# Substitutions in a minibinder against a KilA-N domain protein

The target was a bacterial KilA-N DNA-binding domain-containing protein.

Target sequence: MEWIKNKDEMMIVNQEFLASRIYTIRGQKVMIDFELAEIYGYETKRFNEQVKNNIEKFDDDFRFQLTKDEWEFLRSKFSTSKPEAGSGGRRYLPFAFTEQGIYMLMTVLKGELAVKQSKALIWTF

Starting binder sequence: SELEEEEAFLEAELRNLDALIEIFEAHFRRTPDGNSPIARRVRRWMRQEREELEAELEAVREKLQ

The predicted pose of the binder on its target:
């Protein structure tokens, strides 16, 4: 069962919730930027700003942008409002984070919630 | 005081980082990839972050003397 708490506690999620957000792309387990942002309690824009401010830590071993075909395939598996983010045919392609990329995020995201969510993510992978 | 509040904040951040390092290292002791080039890169960045926090904390503590 998943649930969302108030802003001060941020979302606390179980392993089934996290596991359902792990995908296989290019033969690797990955998570998608907007879902990681939700898990860490960030707006996607703010999350990606944190990564961008630390871009030297994130080459393709840690993070890569989905191709259009990869995103369309993945989106066809969803039955959610998120795949059409921005409605109106936006061209933004999300970033996928590898398992190692999630470990690198631990050097970027700070605070007690970051510790808690990072622990949960590591155990799910 | 503001300096005492800053000290407490930095101490909490250092504890949080040490907890993350412990989680990271405990996880990799259980896998064969613990010394991979990628794991070493992450470990190097964690160590660097820790050094920066320690330096900030020491600077605040010197001002409190």
């Amino acid at each position: 069962m998943e649930w969302i708490k108030n802003k001060d506690e941020m979302m606390i999620v179980n392993q089934e919730f996290l596991a359902s957000r792990i995908y296989t792309i290019r033969g690797q387990k990955v998570m998608i930027d907007f879902e990681l942002a939700e898990i860490y309690g960030y707006e996607t824009k703010r999350f990606n700003e944190q990564v961008k401010n630390n871009i030297e830590k994130f080459d393709d071993d840690f993070r890569f942008q989905l191709t259009k075909d990869e995103w369309e395939f993945l989106r066809s598996k969803f039955s959610t409002s998120k795949p059409e983010a921005g409605s109106g045919g936006r061209r933004y392609l999300p970033f996928a984070f590898t398992e190692q990329g999630i470990y690198m995020l631990m050097t970027v995201l700070k605070g007690e919630l970051a510790v808690k969510q990072s622990k949960a993510l590591i155990w799910t992978f | 005081s503001e300096l005492e509040e800053e000290e407490a904040f930095l101490e909490a951040e250092l504890r949080n980082l040490d907890a993350l390092i412990e989680i990271f290292e405990a996880h990799f002791r259980r896998t064969p990839d613990g010394n991979s080039p990628i794991a070493r890169r992450v470990r190097r960045w964690m160590r660097q972050e820790r050094e920066e926090l320690e330096a900030e904390l020491e600077a605040v503590r010197e001002k409190l003397q």

All structures and binding outcomes described here are computational predictions, and none was measured experimentally.

## 1. E13D

The first mutant shortened binder residue E13, in helix 1, which grazed target K110 and G111. Predicted binding was essentially unchanged, and the starting design remained the current lead. D13 still brushed K110, suggesting that side-chain length mattered little at this peripheral site.

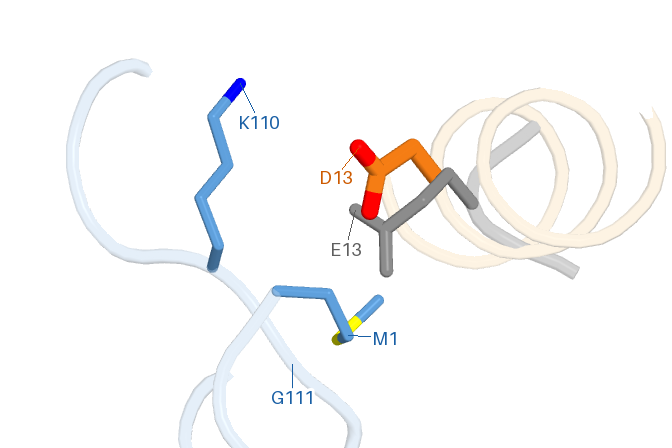
E13D near target M1, K110 and G111, with the old side chain gray, the new one orange and target residues blue. The close-ups each come from a single predicted structure, whose polar contacts are dashed; a bond that most other predictions lack is treated as absent in the text.

## 2. E13R/N16Q/L20M/V42A

Besides peripheral E13, this mutant altered binder N16 (against target V115), L20 (against M106 and V115) and, in helix 2, V42 (against F62, Y103 and M104). It underperformed in silico and was dropped. No reliable binding mode emerged, so the cause was uncertain, although alanine may have underfilled the hydrophobic site occupied by V42.

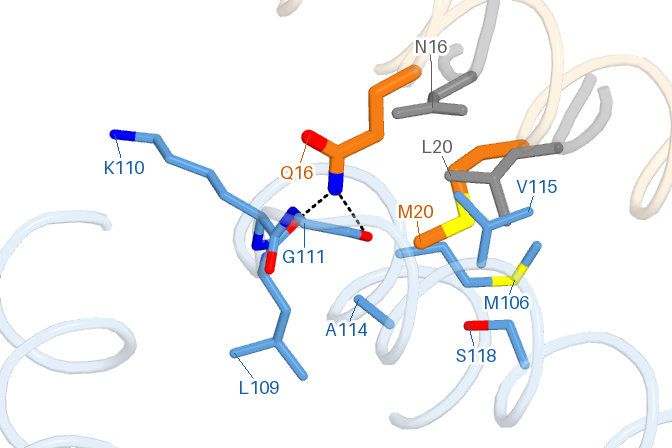
L20M and N16Q with target M106, G111, V115 and their neighbors.

## 3. N16I/V42E

Binder N16, resting on target V115, became isoleucine, while V42, seated among target F62, Y103 and M104, became glutamate. The pair was predicted to weaken binding. The complex could not be modelled with confidence. Burying a carboxylate among nonpolar groups is usually costly, but that effect was not separated from N16I.

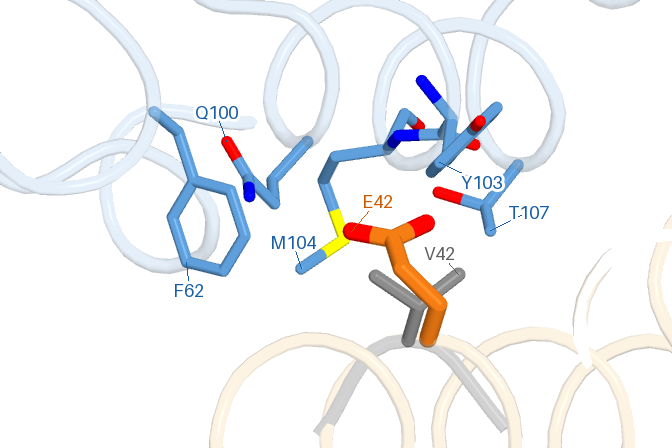
V42E, overlaid on the earlier design's pose, with target F62, Q100, Y103, M104 and T107.

## 4. A19G/R41A

Binder A19 lightly touched target V115, whereas R41 formed salt bridges with target D59 and D61 and leaned on F62. Trimming both gave a predicted loss. The binder's placement became uncertain, perhaps because charge pairing was removed, or because glycine destabilized helix 1.

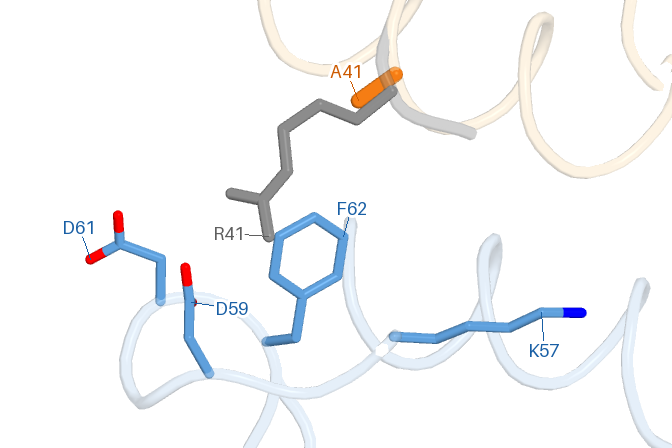
R41A with target K57, D59, D61 and F62.

## 5. I38P

Proline replaced binder I38, which sat early in helix 2 against target D61, F62 and Q100. This mutant outperformed the starting design in silico and became the current lead. P38 kept the same partners, and binder H27 gained a hydrogen bond to target E99. Proline is often well suited to the first turn of a helix, where its rigidity may have helped position the binder.

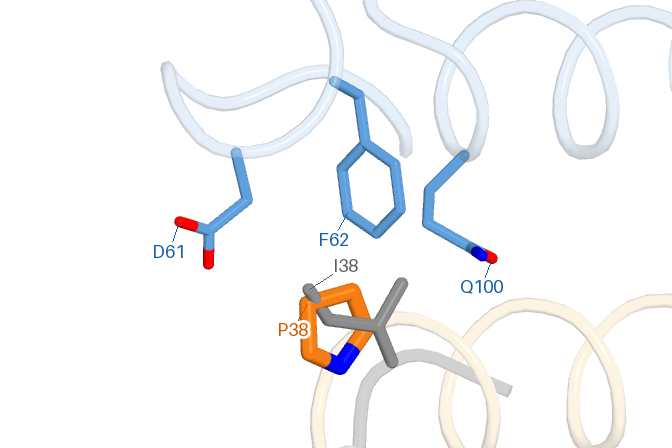
I38P with target D61, F62 and Q100.

## 6. E13A/I23L

In binder helix 1, E13 skimmed target K110 and G111, and I23 rested on target K119 and I122. Replacing them with alanine and leucine was predicted to weaken binding. A13 made no persistent contact, while L23 kept the partners of isoleucine. These small differences did not clearly explain the result.

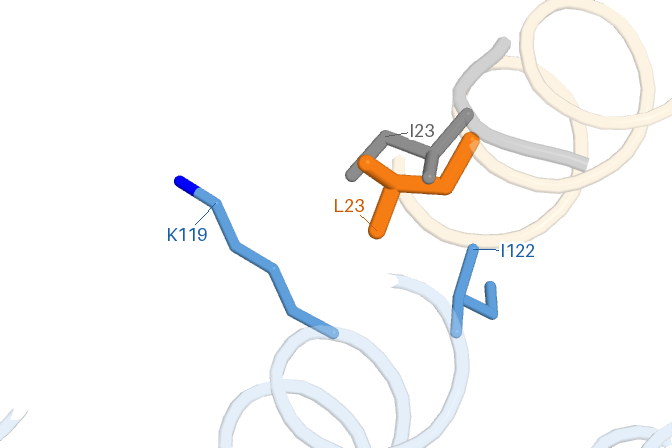
I23L with target K119 and I122.

## 7. F28Y/P38V/A39L/R41Q

In the current lead, F28 contacted target Q100 and Y103, P38 met D61, F62 and Q100, A39 grazed Q100, and R41 paired with D59 and D61. The mutant underperformed in silico. L39 reached target Y103, but Y28 disengaged, V38 left D61, and Q41 retained only F62. The bond from binder H27 to target E99 also disappeared. Lost polar interactions may have outweighed the added packing.

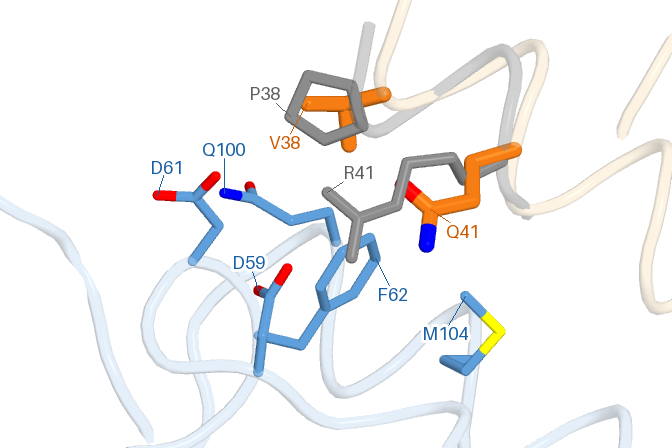
P38V and R41Q with target D59, D61, F62, Q100 and M104.

## 8. F28A/T31R

Binder F28 lay against target Q100 and Y103, while T31, in the loop between the helices, had no lasting target contact. Substituting both produced a large predicted gain, and the pair was carried forward. R31 formed a salt bridge with target E99, and A28 made no stable contact. The new charge pair plausibly contributed and the aromatic ring appeared dispensable, although neither substitution was tested alone.

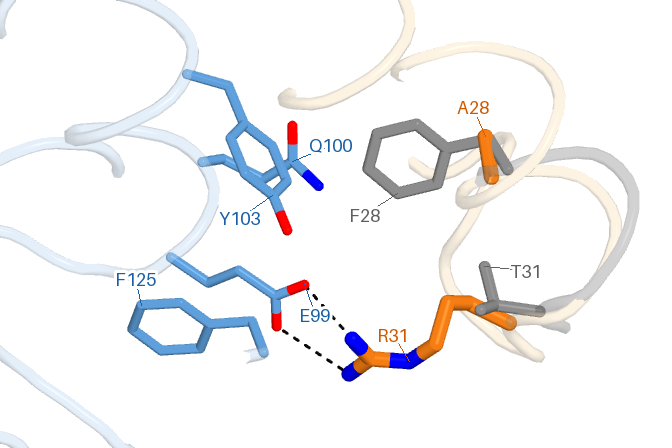
T31R and F28A with target E99, Q100, Y103 and F125.

## 9. F24E/R31F/R41Q/E49M

Binder F24 contacted target Y103, and binder R31, R41 and E49 formed salt bridges with target E99, D59 and K110, respectively. The substitutions were predicted to weaken binding sharply. Those bridges all vanished: F31 had no steady partner, Q41 kept F62, and M49 met T107. E24 placed a charge against Y103, which may have compounded the loss of charge pairing.

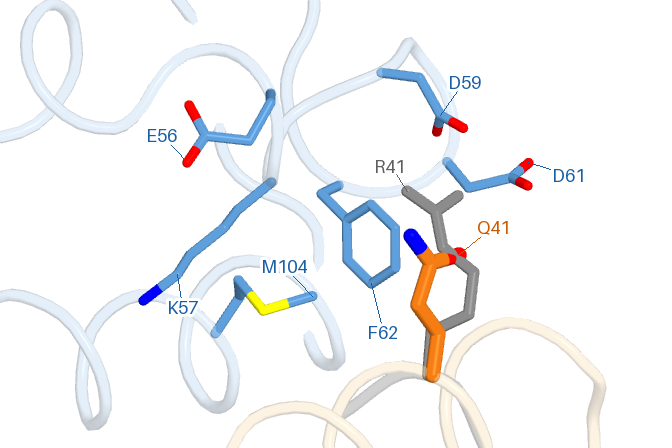
R41Q with target E56, K57, D59, D61, F62 and M104.

## 10. L20V/H27W/M46N/E49D

Binder L20 and M46 contacted target V115 and M106, respectively, H27 hydrogen-bonded to target E99 and Y103, and E49 paired with target K110. A large predicted loss followed their replacement. W27 packed broadly but no longer hydrogen-bonded to Y103, V20 shifted to M106, and N46 only grazed T107. New salt bridges from binder D49 and E13 to target K57 and K110 did not compensate, possibly because hydrophobic packing had thinned.

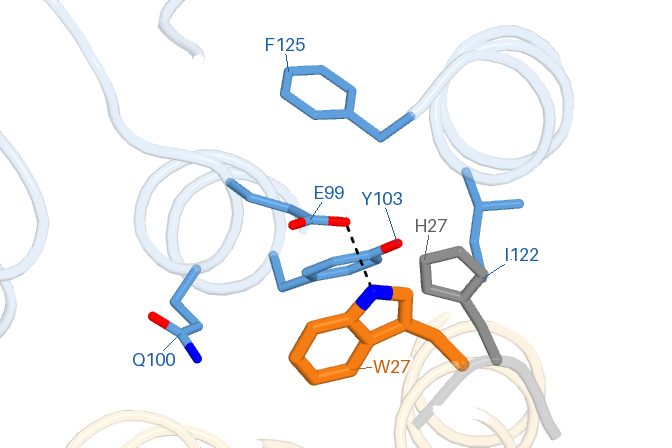
H27W with target E99, Q100, Y103, I122 and F125.

## 11. R41K/E49V

In binder helix 2, R41 paired with target D59 and leaned on F62, while E49 paired with target K110. The double substitution was predicted to strengthen binding and entered the current lead. K41 preserved both interactions, added packing with target K57 and M104, and hydrogen-bonded to the E56 backbone. V49 merely brushed K57 and T107. Lysine may have fitted this site better, and the bridge to K110 seemed expendable.

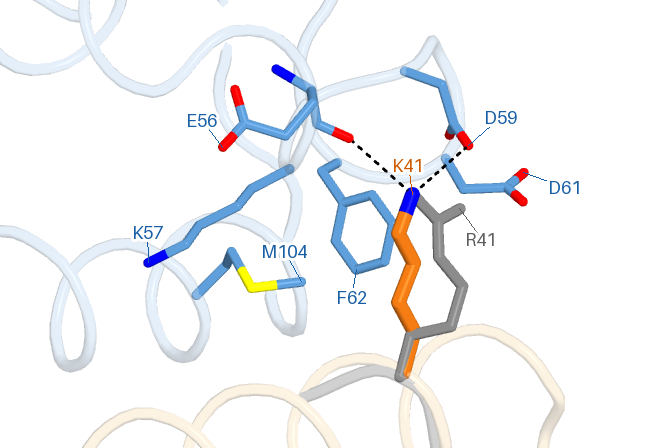
R41K with target E56, K57, D59, D61, F62 and M104.

## 12. E13D

Binder E13, still in marginal contact with target K110 and G111, was shortened in the new background. The mutant performed about as well as the current lead in silico and was not adopted. D13 had no persistent partner, consistent with a minor role for this position.

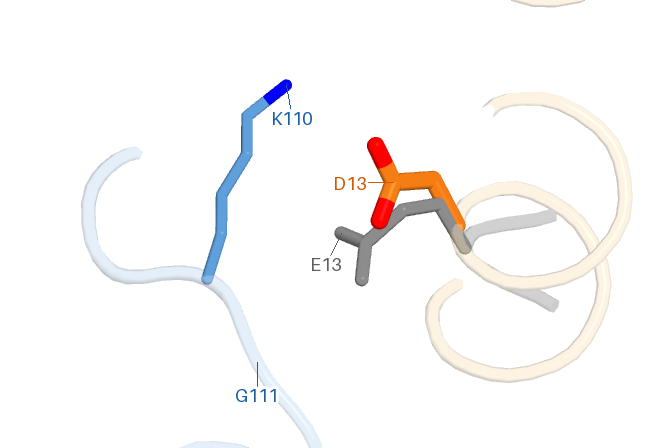
E13D with target K110 and G111.

## 13. E13D/L20H

The same substitution near target K110 was combined with histidine in place of binder L20, which lay against target V115 and S118. The result was a predicted loss. Nevertheless, D13 paired with K110, H20 hydrogen-bonded to target S118 and the M106 and A114 backbones, and binder A19 settled on V115. Binder V42 lost contact with target Q100. The contacts did not readily account for the outcome.

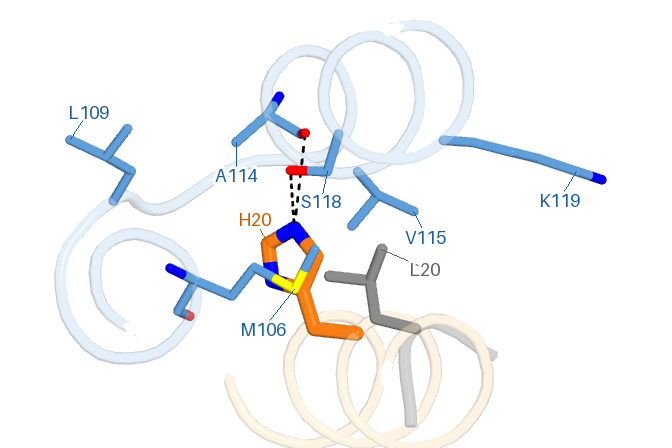
L20H with target M106, L109, A114, V115, S118 and K119.

## 14. N16S/L20H/D33T/Q48E

Binder N16 and L20 both contacted target V115, loop residue D33 sat near the like-charged target E99, and Q48 had no regular partner. The mutant outperformed the current lead in silico and replaced it. S16 hydrogen-bonded to the target G111 backbone. H20 bonded to S118 and the M106 backbone while nestling against M106, A114 and V115. T33 grazed E99 and Q100, and E48 stayed unengaged. Elsewhere, binder I23 exchanged target I122 for M106, and H27 lost its bond to E99.

Because L20H had also appeared in the preceding mutant, its value probably depended on context. The S16 bond or relief of repulsion at position 33 may have made the difference.

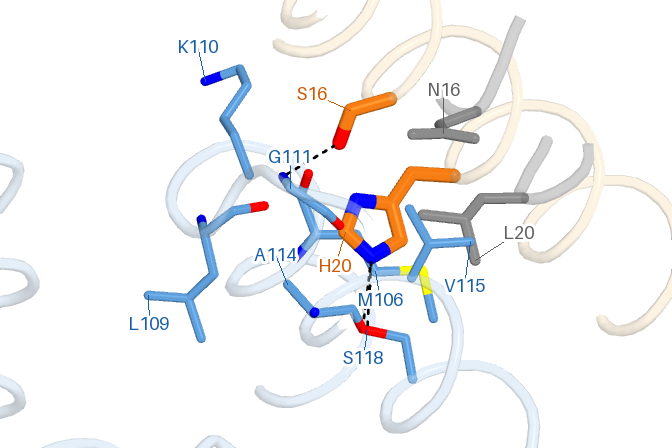
L20H and N16S with target M106, G111, A114, V115, S118 and their neighbors.

## 15. F24V

Valine replaced binder F24, which lay against target Y103. This single substitution caused a large predicted loss. V24 still reached Y103, but binder I23 moved from target M106 to I122, K41 left target K57, and the A39 backbone lost its hydrogen bond to target Q100. The phenyl ring therefore seemed to help seat both helices.

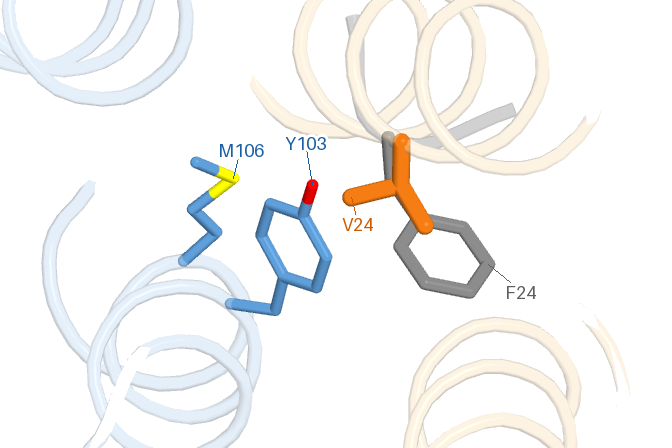
F24V with target Y103 and M106.

## 16. H20Y

Binder H20, hydrogen-bonded to target S118 and the M106 backbone, became tyrosine. The mutant underperformed markedly in silico. Y20 occupied the same site but bonded to the V115 backbone instead. Binder S16, A19 and I23 lost their respective interactions with target G111, V115 and M106, suggesting that the longer ring displaced helix 1.

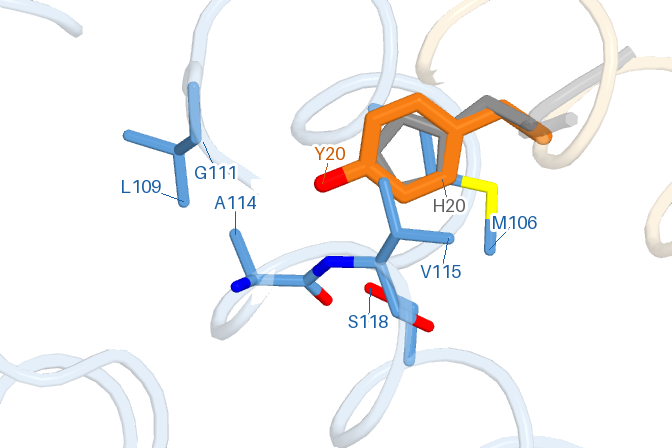
H20Y with target M106, L109, G111, A114, V115 and S118.

## 17. L17E/A19I/R31I/K41D

Binder L17 grazed target M106, A19 contacted V115, and R31 and K41 paired with target E99 and D59. Together the substitutions were predicted to weaken binding greatly. E17 remained marginal and I19 stayed on V115, but the salt bridges were lost, as were hydrogen bonds from binder S16, H27 and A39. Removing positive charges and placing D41 near the acidic D59 were likely contributors.

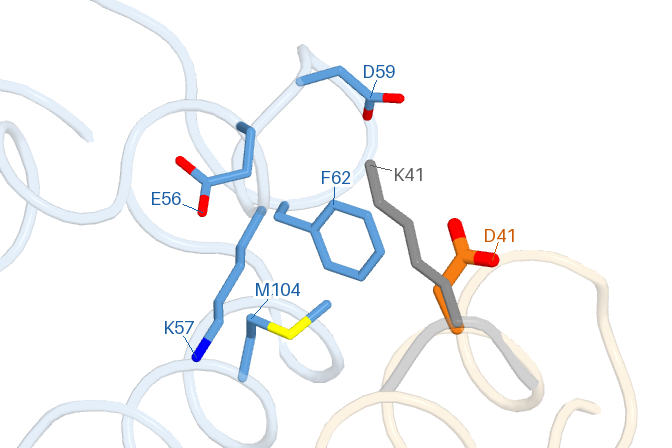
K41D with target E56, K57, D59, F62 and M104.

## 18. A19R

Arginine replaced binder A19, which rested on target V115. Predicted binding hardly changed, and the current lead was retained. R19 kept the V115 contact, probably through its aliphatic stem, without finding a charged partner.

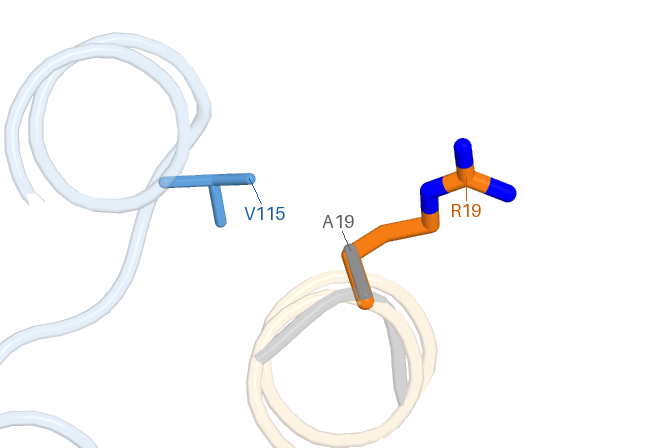
A19R with target V115.

## Final design and target preferences

The best design was mutant 14, which carried N16S/L20H/F28A/T31R/D33T/I38P/R41K/Q48E/E49V relative to the start. It far outperformed the starting design in silico, and its interface was modelled with confidence.

Final binder sequence: SELEEEEAFLEAELRSLDAHIEIFEAHARRRPTGNSPPARKVRRWMREVREELEAELEAVREKLQ

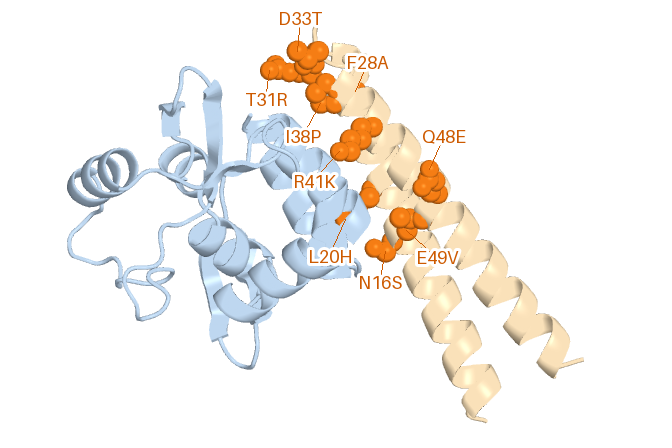
The final complex, with the target pale blue, the binder pale orange and side chains that differ from the start as orange spheres.

The predictions favored a hydrophobic center flanked by positive charges. On binder helix 1, single substitutions gave the clearest evidence: phenylalanine was preferred over valine at 24, against target Y103, and histidine over tyrosine at 20, beside target M106 and S118. Binder S16, I23 and H27 completed this face. On helix 2, proline was favored at 38, while nonpolar V42, W45 and M46 covered target Y103, M104, M106 and T107, although their individual contributions were not isolated.

The better-predicted designs placed arginine at binder position 31, opposite target E99, lysine at 41, opposite target D59, and a neutral residue at 33. Binder positions 13 and 19 tolerated aspartate and arginine, respectively, and 28 and 49 did not need their original contacts. The predictions argued against shrinking F24 or enlarging H20 and, from combined substitutions only, against removing the positive charges at 31 and 41 or placing polar side chains at 42 and 46.